# Shaping a nanobody against a bacterial cupin domain

A tryptophan, flanked by a methionine and a proline, sits on a loop at the site we are studying. It belongs to our target, an (S)-ureidoglycine aminohydrolase cupin domain-containing protein from Actinomycetes, and our binder is a nanobody. All structures and binding changes here come from a computer model judging predicted interfaces, with nothing measured.

Target sequence: MTTPHPVPAQRDHIEGRNLPPMAMWPAEMMPRPIASNRNAVWYAGEELISCVYEADDGTVAFTDLPYDEHVHILNGRAVLTSSDGRVDTYGPGDWFVAPKGWSGTWEMTGGYRELIVFHAASLVKAAKEWGID

Starting nanobody: QVQLAETGGGLVQPGGARTLSCAASESIKRLDVMGWYRQAPGKPRELVAEISKTGVTVYGDSLKGRFTISRDNAANTVNLQMNNLAPEDTALYYCNARRVIGTLSAEYWGQGTQVTVSS

A model of the two together, with the target as the first chain:
């Protein structure tokens, strides 16, 4: 019996409380290691998936993102340096898309926390394709 | 849903050697990192060794030189060779795997295998 209702993000997640631990990035992906991070998937529907991610200071290097990521900065600061050298800086209240195919470094400082939204089918497709060598 | 199964634990005399093996329920080529952690009673869990799918290794600070991690893609296992074992190495050893998809990461743990170094 499933009448759909609006689903709010949890305030404590938005404010950085009660976020479950997330597995750490491979060491080779972290030019500056993150001490710990956490992630809560608060919505996973047929059309979209959304989570709150929070990390201690550090930097992660991404290569060829498999899908667009719509990102809203809740706390701290993001500095994205694209593979061509372009630098973009974001703080609380800013939002942006990290697009499919993007490569670069993502520096996270100041109690970094973000809200992320994914297209559900694209994430599922990427998860299946990621396992193919 | 990745299942990890550890083998190779048991009783070992001081100075002895042992190889732990971790088998995965899917191809280890799909796992971004696999490795070993250990936990002795009353102590926090600590990294022993890990190896990425590209072969990059990381070892716990106090364990370098005695332990070697390796991947065996044909056997679909990650192995930990432990040499010159001492009572301090007595612990429950857990296999761990991580998978990265975009800016998300998932983690899987085995049930653990006991290594006991007798006095």
């Amino acid at each position: 019996m499933t009448t759909p209702h609006p689903v709010p993000a949890q305030r404590d997640h938005i404010e950085g409380r009660n976020l479950p631990p997330m597995a750490m990035w491979p060491a080779e992906m972290m030019p500056r290691p993150i001490a710990s991070n956490r992630n809560a998937v608060w919505y996973a529907g047929e059309e979209l998936i959304s989570c709150v991610y929070e990390a201690d200071d550090g930097t992660v290097a991404f290569t060829d993102l498999p899908y667009d990521e719509h990102v809203h900065i809740l706390n701290g600061r993001a500095v994205l340096t694209s593979s061509d050298g372009r630098v973009d800086t974001y703080g609380p209240g800013d939002w942006f898309v990290a697009p499919k195919g993007w490569s670069g470094t993502w520096e996270m400082t100041g109690g970094y926390r973000e809200l992320i939204v994914f297209h559900a089918a694209s994430l599922v497709k990427a998860a299946k394709e990621w396992g193919i060598d | 849903q990745v299942q990890l199964a550890e083998t190779g634990g048991g009783l070992v005399q001081p100075g002895g050697a042992r190889t732990l093996s971790c088998a995965a329920s899917e191809s280890i080529k799909r796992l971004d990192v696999m490795g070993w952690y250990r936990q002795a009673p009353g102590k926090p869990r600590e990294l022993v060794a890990e190896i990425s799918k590209t072969g990059v290794t990381v070892y716990g600070d106090s364990l370098k030189g005695r332990f070697t991690i390796s991947r065996d893609n044909a056997a679909n296992t990650v192995n930990l060779q432990m040499n010159n074992l001492a009572p301090e190495d007595t612990a429950l050893y857990y296999c761990n795997a991580r998978r990265v998809i975009g800016t998300l990461s998932a983690e899987y743990w085995g049930q653990g295998t006991q290594v006991t170094v007798s006095s």

Numbering runs sequentially along each chain, without an antibody scheme. Each candidate makes its swaps in the working design, the best nanobody so far, and is compared with it.

## 1. Ser52Ile

Problem: What happens when Ser52Ile puts a branched hydrocarbon into CDR2?

Solution: The candidate ranks far lower. Ser52 hydrogen-bonds to the target's Glu28, on a helix, whereas the isoleucine version cannot be placed reliably on the target. Isoleucine has no hydroxyl to offer that carboxylate, and its bulk may crowd the spot. We keep the starting design.

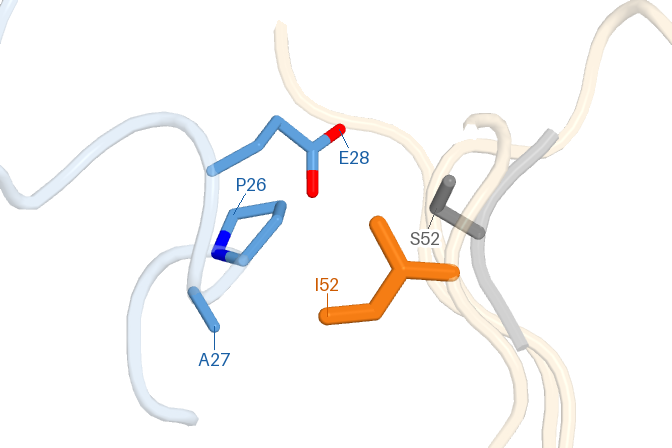
Ser52Ile is shown near target Pro26, Ala27 and Glu28, with the old side chain gray, the new one orange and the target's residues blue. The close-ups each come from a single predicted structure, whose polar contacts are dashed; the description keeps to bonds found in a majority of the models.

## 2. Arg30Thr and Ser52Ala

Problem: How do two smaller side chains fare, Arg30Thr in CDR1 and Ser52Ala in CDR2?

Solution: This candidate is expected to be a weaker binder and is set aside. Ala52 only grazes target Glu28, without the hydrogen bond, while position 30 trades a faint touch on target Gly131 for one on Glu129. CDR3 gains packing against the target's Trp130 and Leu123. The missing bond is a plausible cost, but neither swap is isolated.

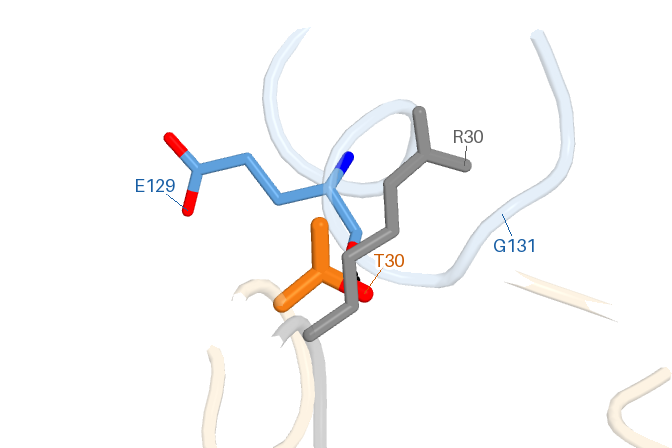
Arg30Thr is shown beside target Glu129 and Gly131.

## 3. Asp32Leu and Val33Leu

Problem: What do adjacent leucines, Asp32Leu and Val33Leu, do for CDR1?

Solution: The pair ranks much lower. In the working design, Val33 rests against target Pro26, and Asp32 brushes that proline and target Trp130. With the leucines, the model finds no convincing arrangement. Crowding near the proline is possible, though we cannot say which swap is responsible.

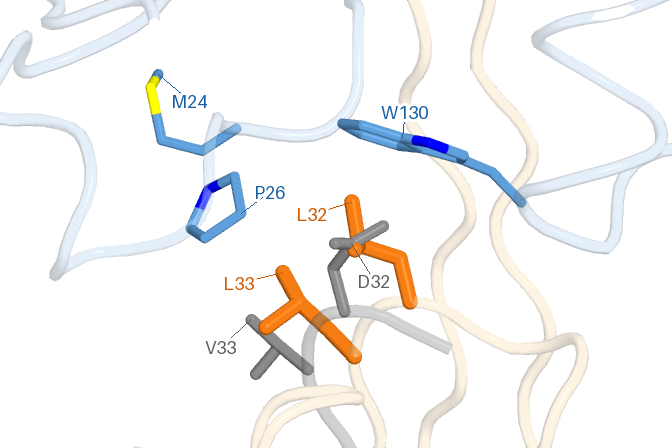
Asp32Leu and Val33Leu appear with target Met24, Pro26 and Trp130.

## 4. Thr103Lys

Problem: How does CDR3 respond to the long, positive side chain of Thr103Lys?

Solution: The candidate is expected to be a stronger binder. Thr103 lies against target Phe62 and Glu69, hydrogen-bonding to the latter through both side chain and backbone. Lys103 instead forms salt bridges with target Glu69 and Glu114, packs among Trp25, Tyr53, Trp106 and Ile116, and bonds through its backbone to Asn39.

Lysine seems suited to this pocket, lined largely by strands, because its hydrocarbon stem can lie along greasy walls while its charged tip reaches the acids. Nearby, the binder's Gly102 gains a backbone bond to target Tyr67, although contacts with target Met29 and Ala127 lapse. This becomes the working design.

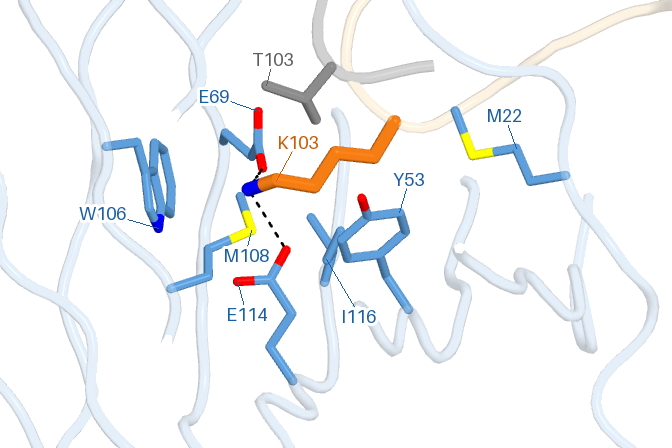
Thr103Lys is shown among target Tyr53, Glu69, Trp106, Glu114 and Ile116.

## 5. Lys29Arg

Problem: Does it matter which positive residue CDR1 carries, as in Lys29Arg?

Solution: The candidate ranks about level. Neither side chain holds a lasting contact with the target, which fits the indifference. The binder's Arg99 loses a hydrogen bond to the backbone of target Trp130 at no evident cost. We retain Lys29.

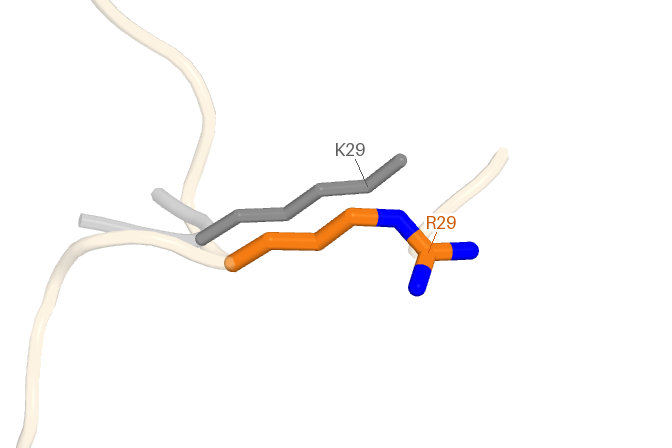
Lys29Arg is shown with no target residue close enough to draw.

## 6. Thr54Arg

Problem: What follows when Thr54Arg adds length and charge to CDR2?

Solution: This one ranks higher. Yet Thr54 hydrogen-bonds to target Glu28, while Arg54 only skims it, and the binder's Arg99 loses its contacts with target Trp130 and Gly131. A positive charge near the glutamate may help at a distance, but the contacts do not explain the gain. Arg54 joins Lys103 in the working design.

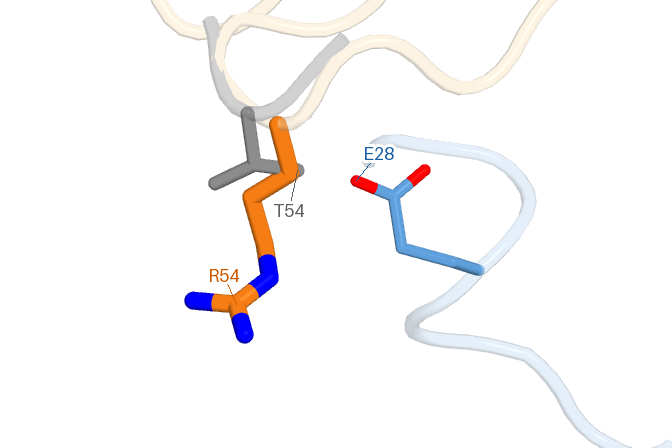
Thr54Arg is shown next to target Glu28.

## 7. Arg30Gly and Val56Ala

Problem: What comes of trimming both CDR1 and CDR2, with Arg30Gly and Val56Ala?

Solution: We expect a weaker binder, so neither swap stays. Arg30 has no persistent contact here, Gly30 just reaches target Trp130, and Ala56 meets target Glu28 as valine does. The binder's Arg99 picks up target Gly131 and Ile132, while its Leu104 leaves target Phe118. Glycine's flexibility or alanine's smaller surface could be the cost; the contacts single out neither.

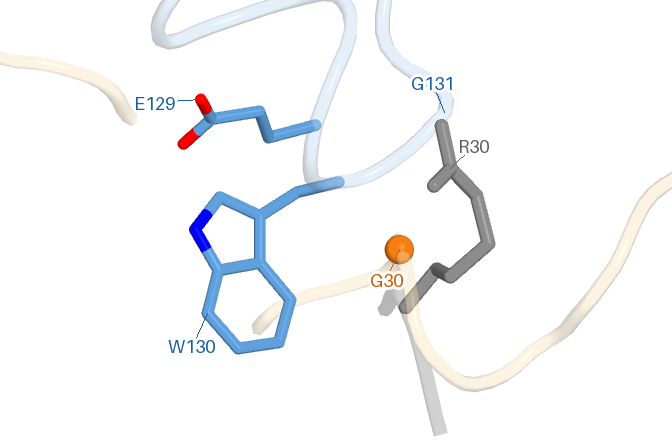
Arg30Gly appears beside target Glu129, Trp130 and Gly131.

## 8. Arg98Glu

Problem: What does reversing a CDR3 charge with Arg98Glu bring?

Solution: The candidate falls far lower in the ranking, with no trustworthy docked position. Arg98 lies against target Ala23 and hydrogen-bonds to the backbone of Met24, in the same loop. Glutamate is shorter and cannot donate a hydrogen bond to a backbone carbonyl, so it probably forfeits this hold.

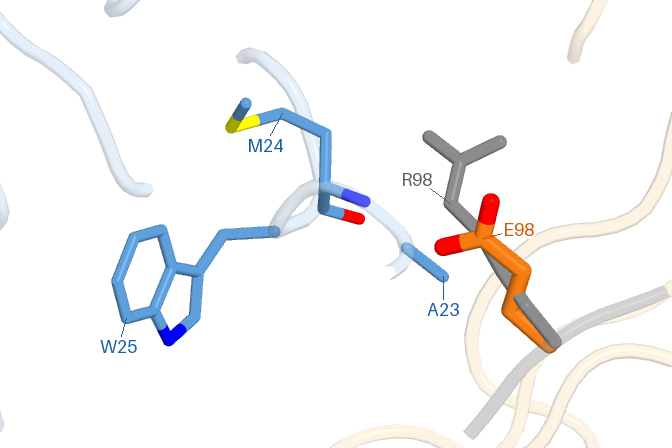
Arg98Glu, laid onto the earlier design's pose, is shown with target Ala23, Met24 and Trp25.

## 9. Ser52Tyr

Problem: With Ser52Tyr, how does a hydroxyl on a ring compare with serine's?

Solution: A much weaker binder is expected. The model cannot settle on a complex, so nothing dependable replaces serine's bond to target Glu28. Tyrosine holds its hydroxyl much farther from the backbone, and, taken with isoleucine, it suggests that room is limited. Ser52 stays.

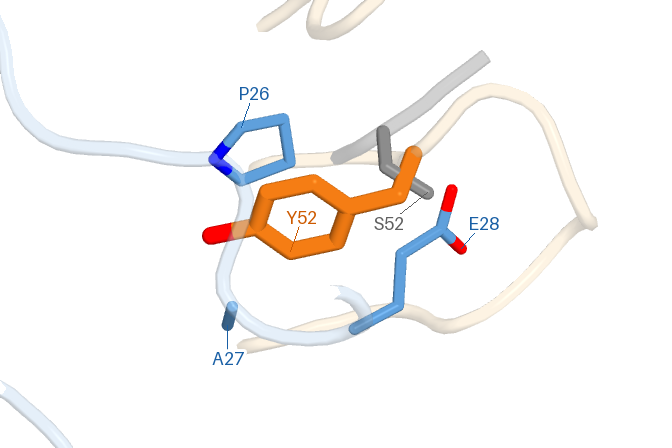
Ser52Tyr is shown near target Pro26, Ala27 and Glu28.

## 10. Lys29Arg and Lys103Arg

Problem: What if two lysines become arginines together, through Lys29Arg and Lys103Arg?

Solution: The candidate ranks higher. Arg103 keeps lysine's salt bridge to target Glu114, the backbone bond to Asn39 and the packing with Trp25, Tyr53 and Ile116. It gives up target Glu69 and Trp106 and gains Cys51 and Phe118, while neighboring CDR3 residues shed a few contacts. Arg29 lightly touches the target's tail, Trp130 to Asp133, where lysine has no steady partner.

Arginine's flat, charged end may suit the aromatic pocket. The earlier tie for Lys29Arg points toward position 103, but that came before Arg54, so the credit remains uncertain. Both swaps enter the working design.

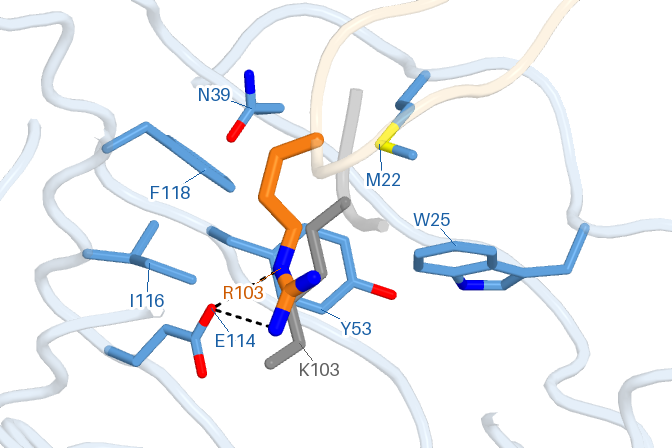
Lys103Arg is shown among target Trp25, Asn39, Tyr53, Glu114, Ile116 and Phe118.

## 11. Arg30Tyr

Problem: How does an aromatic ring serve in CDR1, with Arg30Tyr?

Solution: The ranking is essentially unchanged. Arg30 now sits against target Gly131, joined backbone to backbone by a hydrogen bond. Tyr30 leans on target Trp130 instead, and the binder's Ile101 regains target Tyr67. The exchange appears even, and we keep arginine.

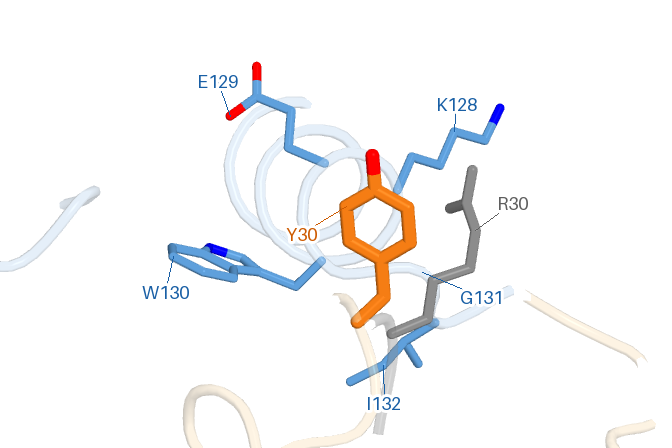
Arg30Tyr appears along the target stretch from Lys128 to Ile132.

## 12. Arg29Lys and Arg103Val

Problem: What happens when Arg29Lys restores a lysine and Arg103Val puts a short hydrophobe in CDR3?

Solution: This is expected to be a far weaker binder. Val103 still meets target Trp25, Tyr53, Ile116 and Phe118 and keeps the backbone bond to Asn39, but loses Cys51 and the Glu114 salt bridge. Lys29 gives up only light contacts with the target's tail. Leaving the pocket's glutamate unpaired is the likelier cost, though the swaps come together. Both are dropped.

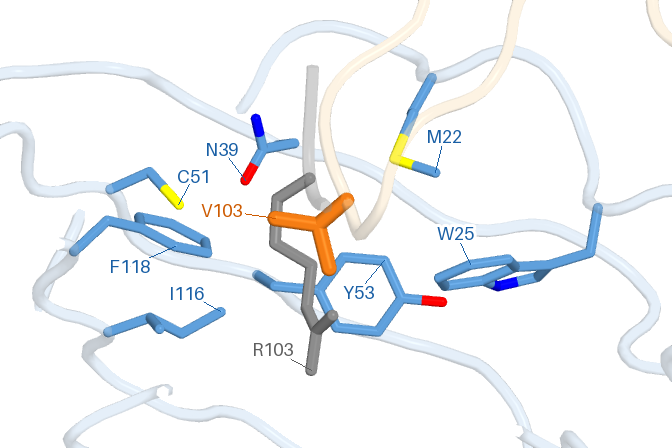
Arg103Val is shown with target Trp25, Asn39, Tyr53, Ile116 and Phe118.

## 13. Ser52Asn and Arg98Ile

Problem: How does Ser52Asn in CDR2 combine with Arg98Ile in CDR3?

Solution: The combination ranks far lower, and its placement is too uncertain to read. Two hydrogen bonds are at stake, Ser52 to target Glu28 and Arg98 to the backbone of target Met24. Asparagine can donate a bond but is larger than serine, and isoleucine's side chain can donate none. Either could account for the fall.

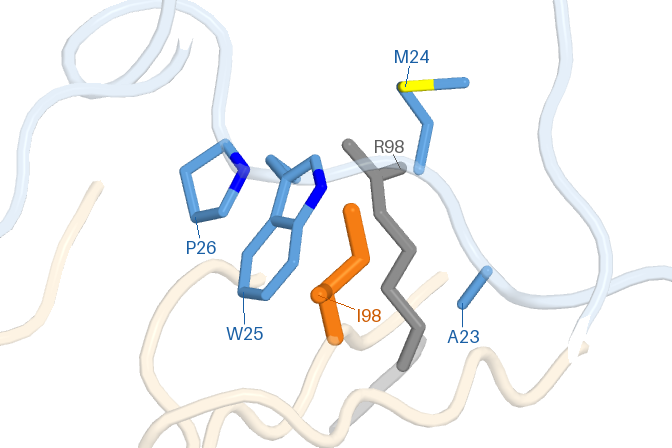
Arg98Ile is shown beside target Ala23, Met24, Trp25 and Pro26.

## 14. Ser52Lys and Arg103Ser

Problem: What if a positive charge moves from CDR3 to CDR2, by Ser52Lys and Arg103Ser?

Solution: The expectation is a much weaker binder, for which no credible complex emerges. Lysine could in principle pair with target Glu28, but may be too long for serine's place. Ser103 has neither the reach nor the charge for arginine's bridge to target Glu114. We cannot separate the two effects.

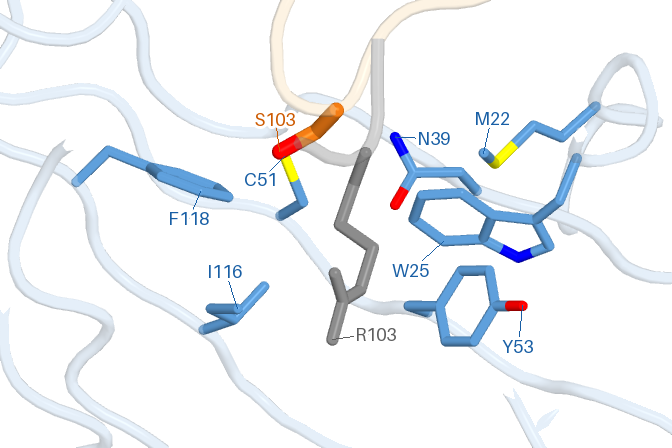
Arg103Ser, laid onto the earlier design's pose, appears with target Trp25, Tyr53, Glu114 and Phe118.

## 15. Val33Ala

Problem: What difference does Val33Ala make, removing two methyl groups from CDR1?

Solution: It ranks far lower. Valine nestles against target Pro26, whereas alanine has no stable contact. The binder's Glu50 and Val58 gain contacts with target Ala27 and its Val100 loses target Ala23, hinting that the nanobody shifts. Valine's small hydrophobic contact with the proline seems to help seat the interface, so we keep it.

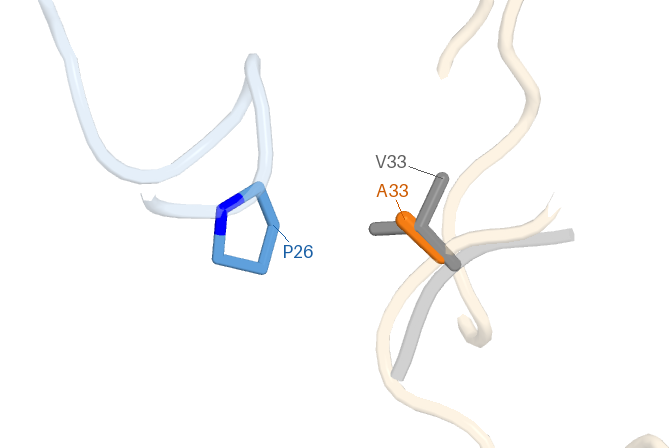
Val33Ala is shown next to target Pro26.

## 16. Asp32Tyr and Arg103Tyr

Problem: How do two tyrosines fare, Asp32Tyr in CDR1 and Arg103Tyr in CDR3?

Solution: The candidate is expected to be a far weaker binder. Tyr32 packs against target Pro26 and Met29, where aspartate only brushes the proline, and the binder's Arg54 gains a salt bridge to target Glu28. Tyr103 keeps target Asn39, Cys51 and Phe118 but loses Trp25, Tyr53, Ile116 and the Glu114 bridge. Those losses probably outweigh the gains, although neither swap is tested alone. The working design stands.

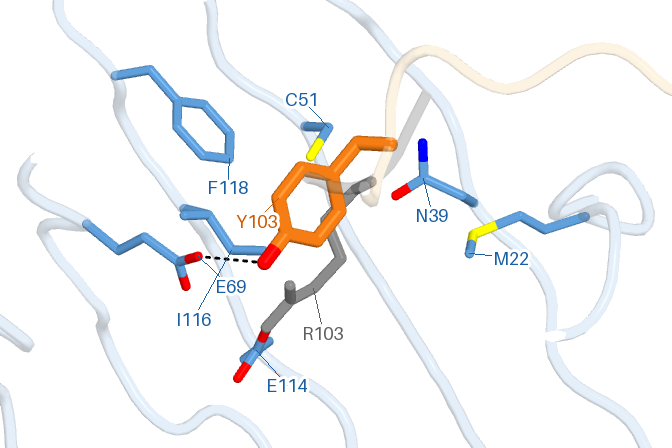
Arg103Tyr is shown among target Asn39, Cys51, Glu69, Glu114 and Phe118.

## 17. Asp32Ser

Problem: What does removing a negative charge from CDR1 with Asp32Ser do?

Solution: The two designs rank about the same. Both side chains merely graze target Pro26, and added packing by the binder's Arg98 on target Met24 and its Arg99 on target Trp130 brings no clear gain. The charge appears dispensable, but Asp32 stays.

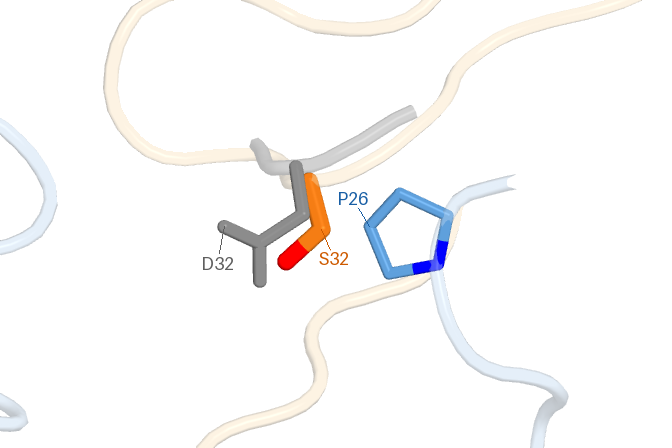
Asp32Ser is shown beside target Pro26.

## What the target wants

The best design comes from candidate 10 and differs from the start by Lys29Arg, Thr54Arg and Thr103Arg. It ranks far higher than the starting nanobody, and its interface is predicted with confidence.

Final nanobody: QVQLAETGGGLVQPGGARTLSCAASESIRRLDVMGWYRQAPGKPRELVAEISKRGVTVYGDSLKGRFTISRDNAANTVNLQMNNLAPEDTALYYCNARRVIGRLSAEYWGQGTQVTVSS

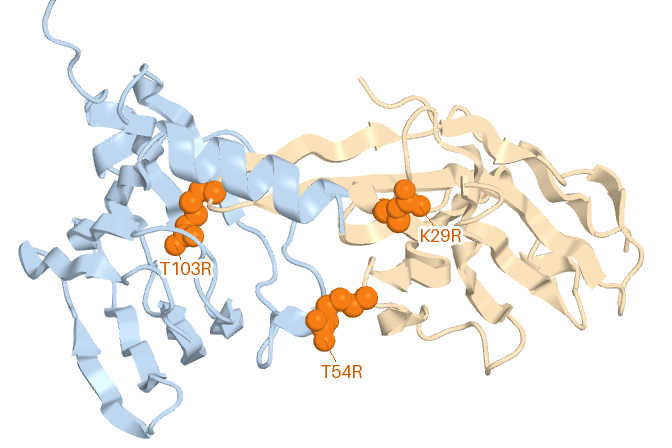
The whole final complex shows the target in pale blue and the binder in pale orange, with side chains that differ from the start as orange spheres.

The predictions favor a long, positive side chain at binder position 103, lying among target Trp25, Tyr53 and Ile116 and pairing with Glu114. They also favor small, hydrogen-bonding Ser52 for target Glu28, Val33 against target Pro26, and Arg98 bonding to the backbone of target Met24. Around these, the binder's Val100, Ile101 and Leu104 supply hydrophobic packing, though they are never varied. Arginine is preferred to threonine at 54 for unclear reasons, while positions 29, 30 and 32 each tolerate a substitution.

By these predictions, avoid bulk at 52, a negative charge at 98 and shrinking 33 to alanine. Be wary too of uncharged residues at 103: valine, serine and tyrosine all appear in much lower-ranked candidates, although always alongside a second swap.